# An antibody against the β-sheet of a Rotaria DRBM domain

An arginine stood among the strands of this binding site, its positive charge set in a patchwork of aromatic, acidic and other basic side chains. The target was a DRBM domain-containing protein from Rotaria, possibly a single domain of it, and the binder was an antibody Fv. All structures and outcomes here came from computational prediction, and real binding may differ.

Target: MQQASPIKVINDLARRNKIFVEYRLEKESGPAHAKIYTVRLYVGDKDYVGTERSIKLAQRAAAQLALDDHRNLLITNNYDQDISQTNGKIYS

Starting design: VH: QVQLLQGGAGLLKPSETLSLTCAVYGGSVSDFYWSWIRQPPGKGLEWIGEIFRSGYTFYNPSLESRISISVDTSKNQVFLRVRFVTAADTAVYFCSGVGRGSGSVGDRDIWGQGTMVTVSS VL: DIVMTQSPLSLPVTPGEPASISCRSSQSLSHPAGINSIVWYLQKPGQAPHLLIYLGSDRASGVPGRFSGSGSGTDFTLKISRVEVEDVGVYYCMQTFQRLKTFGQGTKLEIK

Backbone model:
């Protein structure tokens, strides 16, 4: 059985629940042939940080942390998971 | 090198709408993550909010009902609007960007020069 | 909200001497792999803030090596190994652990 990538699982969960998701590269360090990357994953109002030898692996590490915490992503504050953000955000 | 030039009205009466611009030169507004920060005279910094490329915004809860942040790619500008201003909104307002490209945040952090906004009492 | 508490709030120093600024957070800012979601800014007189340190200990481009950041958990420190006259200004820590960013009160560094 093939397991879905943490990135795909988080993206699917966020899309179904209308939760914001974005990955940002925050750090790139080390020599050219041995780079280390730090990526921050934004999921709703939570952040997760992954550090790995490639951007994709760092994204996957951050996504796995979000999956481990998924209860907190989906149970936010007693409002429906499908409702708009409560702090006045504007989608364009 | 990318530069930010801020503009907009600097003197307001209570209840008016503050409108500020941040124009991007030497690069594209779409290449950055944008935030607004303010600083009342003689005081510390207060984070106002941010806008992502998707148009998703997140605002400081203390201000969120009055704040609008937007991007206009055709004008290559970022905007801040603050409705129903009071004397408490008197501050220098900064736009700040972090480049979206490869590399580290420390290589990609840029700030506008600041715009002084005074709301009469 | 994560509260950021700086000390001291005023820091007079003699050029050539070291300086140390403390920032304490109301909750841990630490992530795996030694990553800390805290940044340090310097605001020189009449200027916008500029980034000194990000991710707790990484110097931003163009920042002199005399600046260093350290700490973990809830306790963080910015050190200047030898203060120069150009280092005058207000130093701010800011947490980036949560979406709502919050600053410390600022530390005004002055030459005495």
């Amino acid at each position: 059985m093939q397991q879905a990538s943490p990135i795909k699982v988080i993206n699917d969960l966020a899309r179904r629940n209308k939760i914001f998701v974005e990955y940002r590269l925050e750090k790139e360090s080390g020599p050219a042939h041995a780079k280390i990357y730090t990526v921050r994953l934004y999921v709703g109002d939570k952040d997760y940080v992954g550090t790995e030898r490639s951007i994709k692996l760092a994204q996957r590490a951050a996504a796995q942390l979000a999956l481990d915490d998924h209860r907190n992503l989906l149970i936010t504050n007693n409002y429906d998971q499908d409702i708009s953000q409560t702090n006045g955000k504007i989608y364009s | 090198q990318v530069q930010l030039l801020q503009g907009g009205a600097g003197l307001l009466k209570p209840s008016e709408t503050l409108s500020l611009t941040c124009a991007v030169y030497g690069g594209s507004v779409s290449d950055f993550y944008w935030s607004w920060i303010r600083q009342p005279p003689g005081k510390g910094l207060e984070w106002i909010g941010e806008i992502f490329r998707s148009g998703y915004t997140f605002y400081n809860p203390s201000l969120e009902s009055r704040i609008s942040i937007s991007v206009d790619t055709s004008k290559n500008q970022v905007f801040l609007r603050v409705r129903f201003v009071t004397a408490a909104d008197t501050a220098v307002y900064f736009c700040s960007g972090v480049g979206r490209g490869s590399g580290s945040v420390g290589d990609r952090d840029i700030w506008g020069q600041g715009t002084m906004v005074t709301v009469s009492s | 909200d994560i509260v950021m508490t700086q000390s001291p709030l005023s820091l007079p120093v003699t050029p050539g001497e070291p300086a140390s600024i403390s920032c304490r957070s109301s909750q841990s800012l630490s992530h795996p792999a030694g990553i800390n979601s805290i940044v340090w800014y310097l605001q020189k007189p009449g200027q916008a803030p500029h980034l000194l340190i990000y991710l707790g200990s990484d110097r931003a481009s163009g920042v002199p090596g005399r600046f260093s950041g350290s700490g973990s958990g809830t306790d963080f420190t910015l050190k200047i190994s030898r203060v120069e006259v150009e280092d005058v200004g207000v130093y701010y820590c800011m947490q980036t652990f949560q979406r709502l960013k919050t600053f410390g009160q600022g530390t005004k560094l002055e030459i005495k």

Numbering is sequential along each chain. Antibody residues are labelled heavy or light, and all others belong to the target. The arginine, Arg40, initially hydrogen-bonded to light Ser37 and the backbone of light Thr96. Each step was built on and compared with the current lead, the best design up to that point.

## The aromatic patch and neighbouring strands

Step 1 combined heavy Y56V with light A33S and I35V, and predicted affinity was far lower. Heavy Tyr56 had rested on Phe20, light Ala33 on Thr51, and light Ile35 on Thr38 and Val49. Smaller or more polar side chains may have loosened this packing, but no reliable pose emerged to show how.

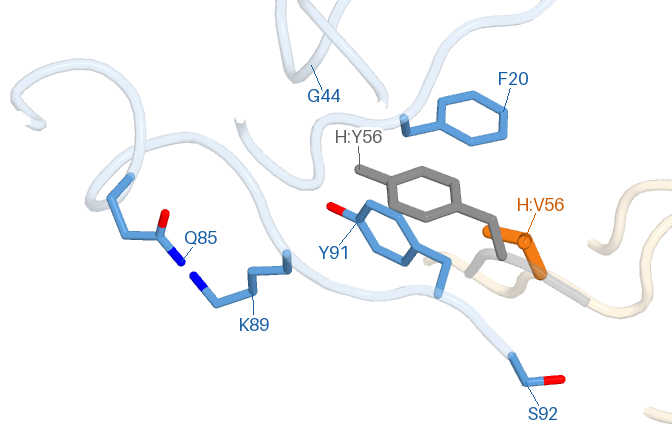
Heavy Y56V near Phe20 and Gly44, with the old side chain gray, the new one orange and target residues blue. Here and below, any dashes link polar atoms that lie close in one sampled model; the discussion ignores those that don't recur across predictions.

In step 2, heavy F52D with light I35T and R99L was predicted to weaken binding greatly. Heavy Phe52 had lain against Phe20, Glu22 and Tyr42, while light Arg99 had paired with Asp47 and hydrogen-bonded to the Gly44 backbone. The variant's placement was uncertain. Aspartate could have repelled Glu22, and leucine could not supply arginine's polar bonds.

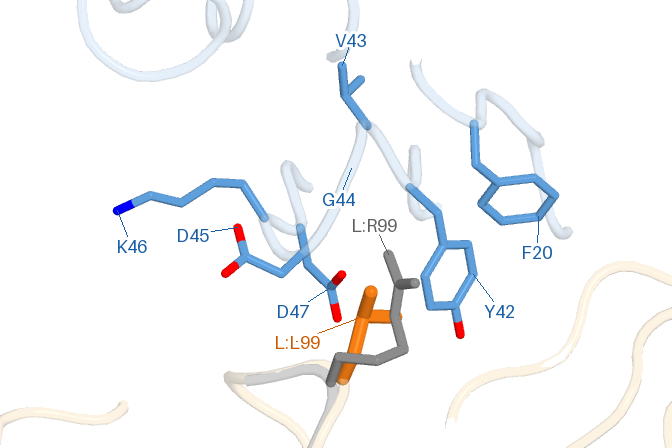
Light R99L, laid onto the earlier pose, near Tyr42, Gly44 and Asp47.

Heavy R53H and S102G, together with light H31N, ranked far lower in step 3. Light His31 had packed against Val49, whereas heavy Arg53 had no lasting contact and heavy Ser102 only grazed Leu25 and Glu28. With no dependable pose, the cause remained unclear.

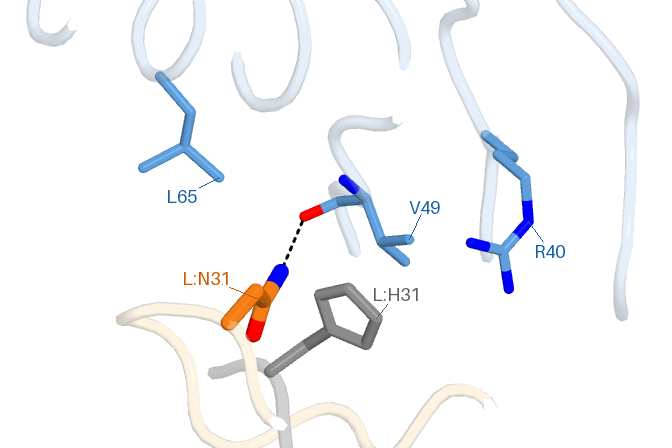
Light H31N near Arg40 and Val49.

Step 4 tried heavy S102G and V105I with light H31D, a set expected to reduce affinity sharply. Heavy Val105 had met Glu26 through packing and a backbone hydrogen bond. Again the complex could not be placed confidently. Both this step and the previous one removed light His31 and added a flexible glycine to CDR-H3, so the effects could not be separated.

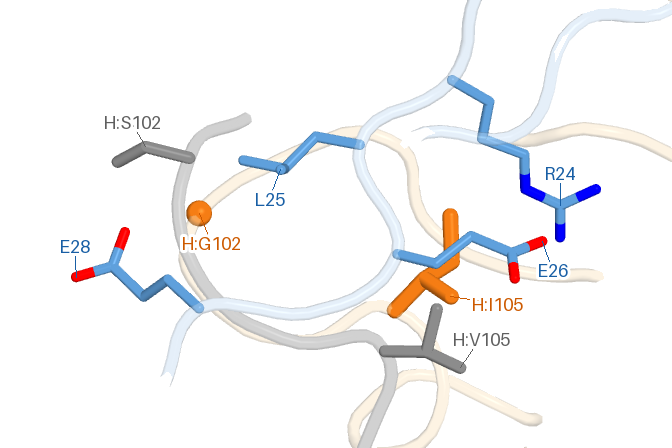
Heavy V105I and S102G near Leu25, Glu26 and Glu28.

Predicted affinity was lower for step 5, comprising heavy R53K and T57W with light R99V. The antibody adopted a different pose: heavy Lys53 paired with Asp47 but approached the like charge of Arg40, and heavy Trp57 lay on Asn87, Gly88 and Ile90. Light Val99 met Ile75, having left the arginine's former partners. The starting design remained the current lead.

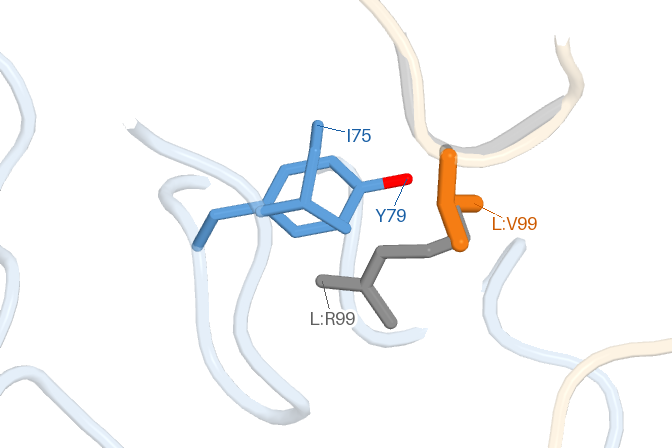
Light R99V near Ile75 and Tyr79, with the old binder laid onto the new pose.

## Arg40 and the strand around Lys27

Step 6 brought heavy R53S and S104P together with light S37D and was predicted to strengthen binding. Light Asp37 formed a salt bridge with Arg40 in place of serine's hydrogen bond. Heavy Pro104 packed against Lys27, while heavy position 53 still lacked a steady partner. The charge pair and proline packing plausibly outweighed the loss of hydrogen bonds from CDR-H3 to Glu28 and from light Thr96 to Arg40. All three replacements entered the current lead.

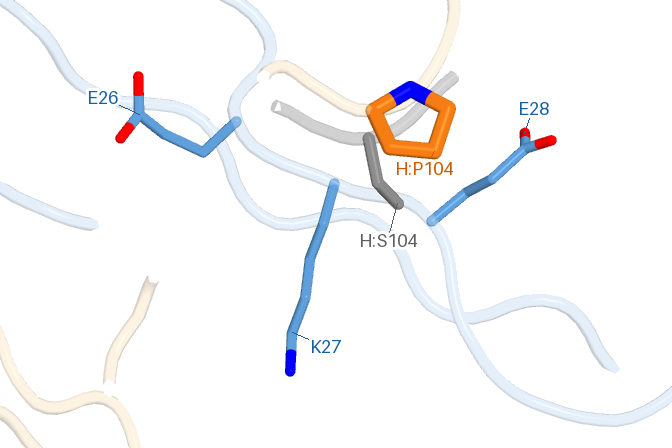
Heavy S104P near Glu26, Lys27 and Glu28.

Light I35V alone, in step 7, left predicted affinity about the same. Valine packed against Thr38 as isoleucine had, suggesting that the extra carbon added little. The replacement was not kept.

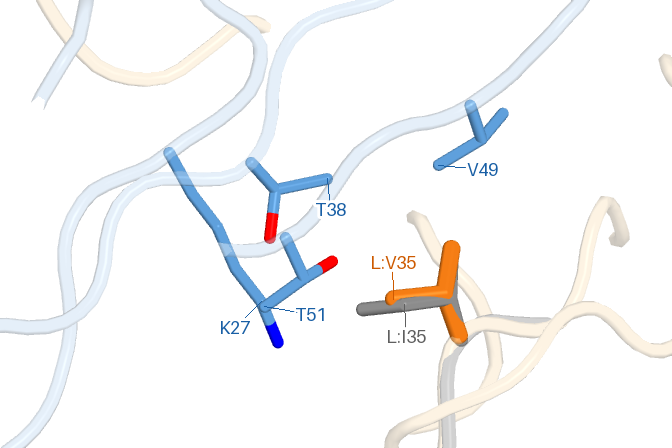
Light I35V near Thr38, Val49 and Thr51.

## The loop around Gly44

Heavy Y56G, in step 8, was expected to hurt binding. The tyrosine had covered Phe20 and hydrogen-bonded to the Gly44 backbone, but glycine scarcely reached Phe20. Salt bridges from heavy Arg100 to Glu22 and light Arg99 to Asp47 also disappeared, and new contacts, including heavy Ser54 with Glu22, evidently did not compensate. As with the earlier valine, the missing ring and hydroxyl offered a likely explanation.

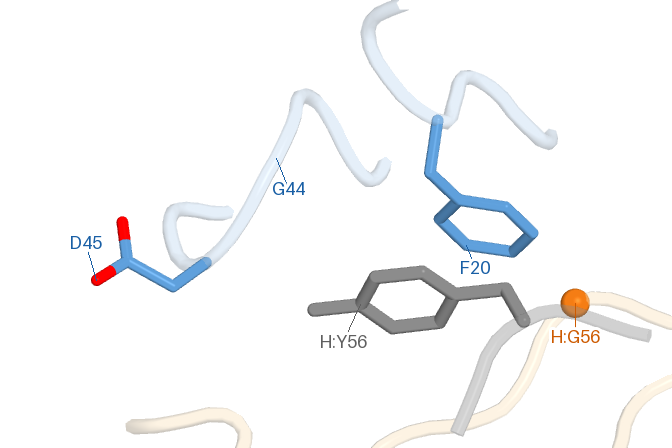
Heavy Y56G near Phe20, Gly44 and Asp45.

With light R99I in step 9, predicted affinity fell steeply. Isoleucine still packed against Tyr42 and Asp45 but lost the hydrogen bonds to the Gly44 and Lys46 backbones and the salt bridge to Asp47. The pose shifted, exchanging several heavy-chain bonds for others. This single replacement suggested that the loop needed arginine's polar tip, consistent with the leucine and valine variants.

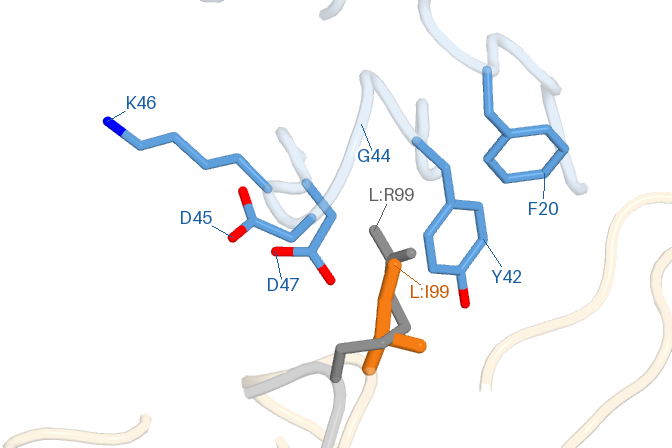
Light R99I near Tyr42, Gly44, Lys46 and Asp47.

## The strands beneath CDR-H3 and CDR-L1

Step 10, heavy G103N and V105I with light I35G, ranked lower. Heavy Asn103 only brushed Leu25, as glycine had, and heavy Ile105 kept its packing on Glu26 but lost the backbone hydrogen bond. Light Gly35 no longer reached Thr38, and light Ala33 left Thr51. Either loop's losses could have been responsible.

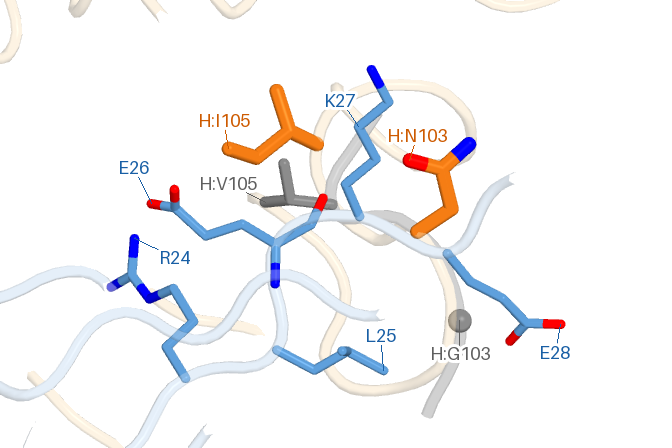
Heavy V105I and G103N near Leu25 and Glu26.

In step 11, light H31R, I35V and D58S were together expected to enhance affinity. Light Arg31 preserved histidine's contact with Val49 and extended to Asp47, packing against it and hydrogen-bonding to its backbone, despite the nearby charge of Arg40. Light Ser58 traded a salt bridge with Lys27 for a hydrogen bond, and light Val35 made only glancing contacts. Arginine's reach may have helped, although it was never tested alone. This variant became the current lead.

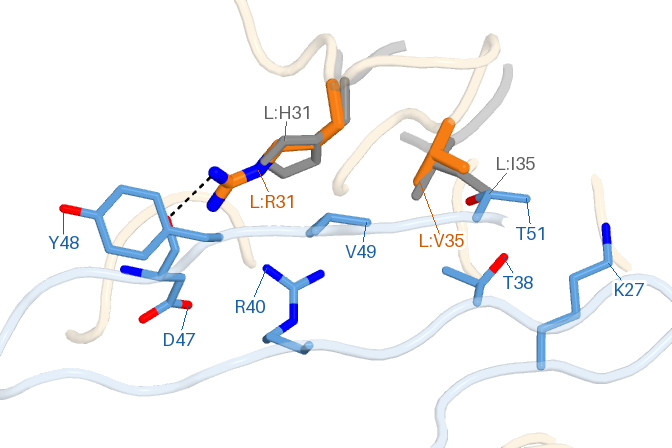
Light H31R and I35V near Thr38, Arg40, Asp47 and Val49.

Predicted affinity was higher with heavy G106Y in step 12, and the replacement was retained. The glycine had lacked a stable contact, and tyrosine itself only skimmed Arg24 and Glu26. However, heavy Pro104 gained packing against Leu25, Lys27 and Glu28, while hydrogen bonds from heavy Val105 to Glu26 and heavy Arg108 to Leu25 were lost. The benefit probably came indirectly, through a reshaped CDR-H3.

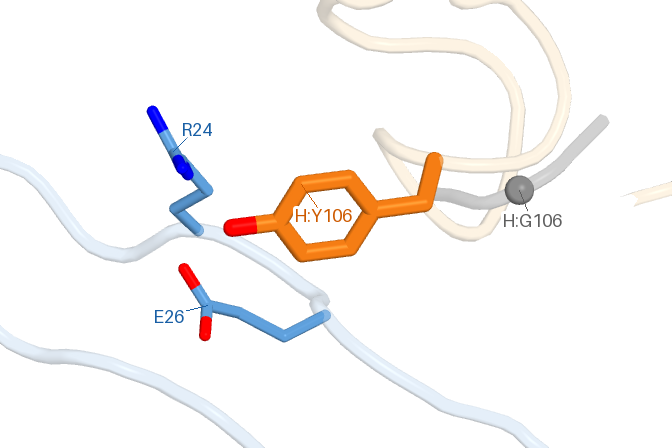
Heavy G106Y near Arg24 and Glu26.

## From Glu22 to Lys27 and Arg40

Step 13 joined heavy Y33F and F52Y to light Y54G, and the design ranked much lower. Heavy Phe33 still packed against Glu22 and Arg24 but lacked the hydroxyl that had bonded to Glu22. Heavy Tyr52 kept phenylalanine's partners and added Arg24. Light Gly54 gave up the tyrosine's contact with Lys27, and light Ser58 lost its hydrogen bond there. Damage at either Glu22 or Lys27 could have explained the drop.

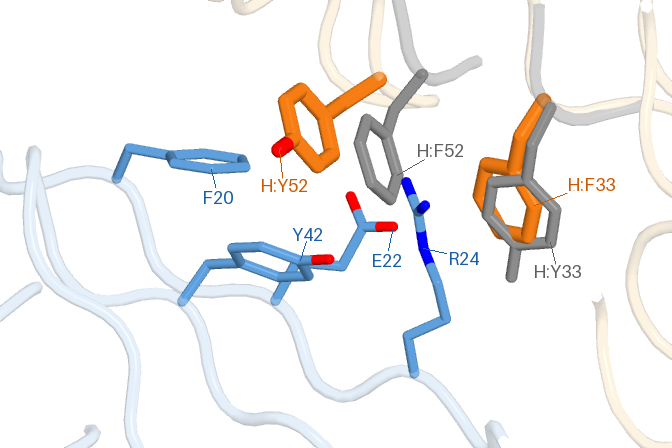
Heavy F52Y and Y33F near Phe20, Glu22, Arg24 and Tyr42, with the old binder laid onto the new pose.

Light T96V, in step 14, made no appreciable difference to predicted binding and was set aside. Both threonine and valine sat at the fringe of Arg40 and Asp47, so the hydroxyl apparently contributed little.

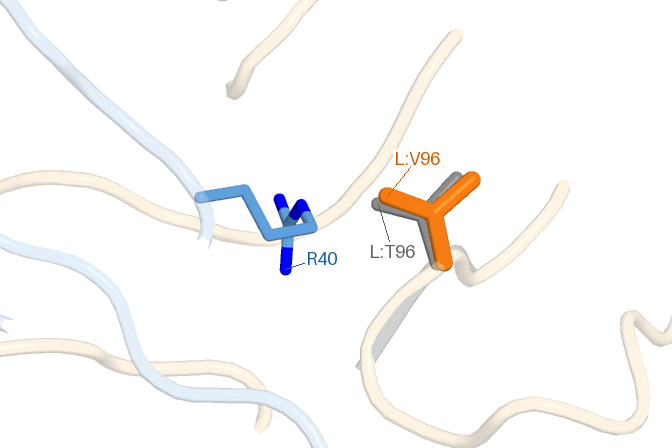
Light T96V near Arg40.

The heavy Y106F variant of step 15 ranked about level with the current lead, which stayed in place. Phenylalanine packed against Glu26 more closely than tyrosine had, and heavy Val105 joined it. The result suggested that either ring could shape the loop.

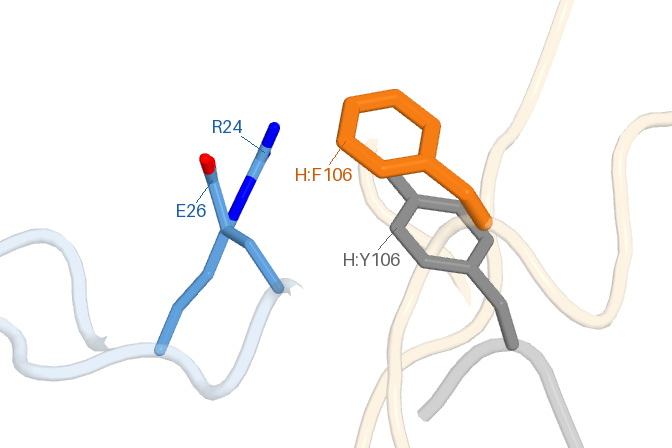
Heavy Y106F near Arg24 and Glu26.

For step 16, heavy P104T with light Y54F and L55Q was predicted to weaken binding substantially. Heavy Thr104 barely reached Leu25, losing proline's broad contact along the strand. Light Phe54 and Gln55 stayed against Lys27, and the glutamine hydrogen-bonded to Glu26 where leucine had packed. Light Arg99 regained a salt bridge with Asp47. Lost packing was a plausible cause, though no replacement was isolated.

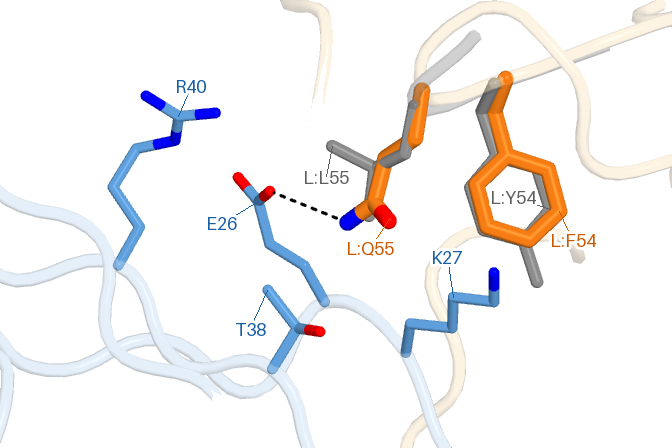
Light L55Q and Y54F near Glu26 and Lys27.

## The interface as a whole

The best design came from step 12, carrying heavy R53S, S104P and G106Y and light H31R, I35V, S37D and D58S. It ranked far above the start, and its interface was predicted with confidence.

Final design: VH: QVQLLQGGAGLLKPSETLSLTCAVYGGSVSDFYWSWIRQPPGKGLEWIGEIFSSGYTFYNPSLESRISISVDTSKNQVFLRVRFVTAADTAVYFCSGVGRGSGPVYDRDIWGQGTMVTVSS VL: DIVMTQSPLSLPVTPGEPASISCRSSQSLSRPAGVNDIVWYLQKPGQAPHLLIYLGSSRASGVPGRFSGSGSGTDFTLKISRVEVEDVGVYYCMQTFQRLKTFGQGTKLEIK

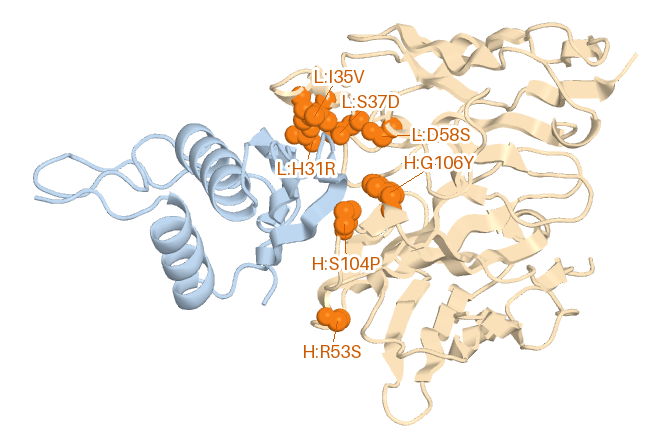
The final complex, with the target pale blue, the binder pale orange and side chains differing from the start as orange spheres.

The predictions favored aromatic cover for Phe20, Glu22 and Tyr42 from heavy Tyr33, Phe52 and Tyr56, with heavy Tyr33 and Arg100 providing polar partners for Glu22. Single replacements most clearly supported arginine at light 99 and tyrosine at heavy 56, both bonding to the Gly44 loop, and an aromatic ring at heavy 106.

Evidence from combined replacements favored aspartate at light 37 opposite Arg40, arginine at light 31 beside Asp47, and proline at heavy 104 along Leu25 to Glu28. Light Tyr54, Leu55 and Ser58 enclosed Lys27. Valine was tolerated at light 35 and 96.

The predictions argued against aliphatic side chains at light 99 and small ones at heavy 56 and, less directly, against an acid at heavy 52 or reduced packing around Lys27.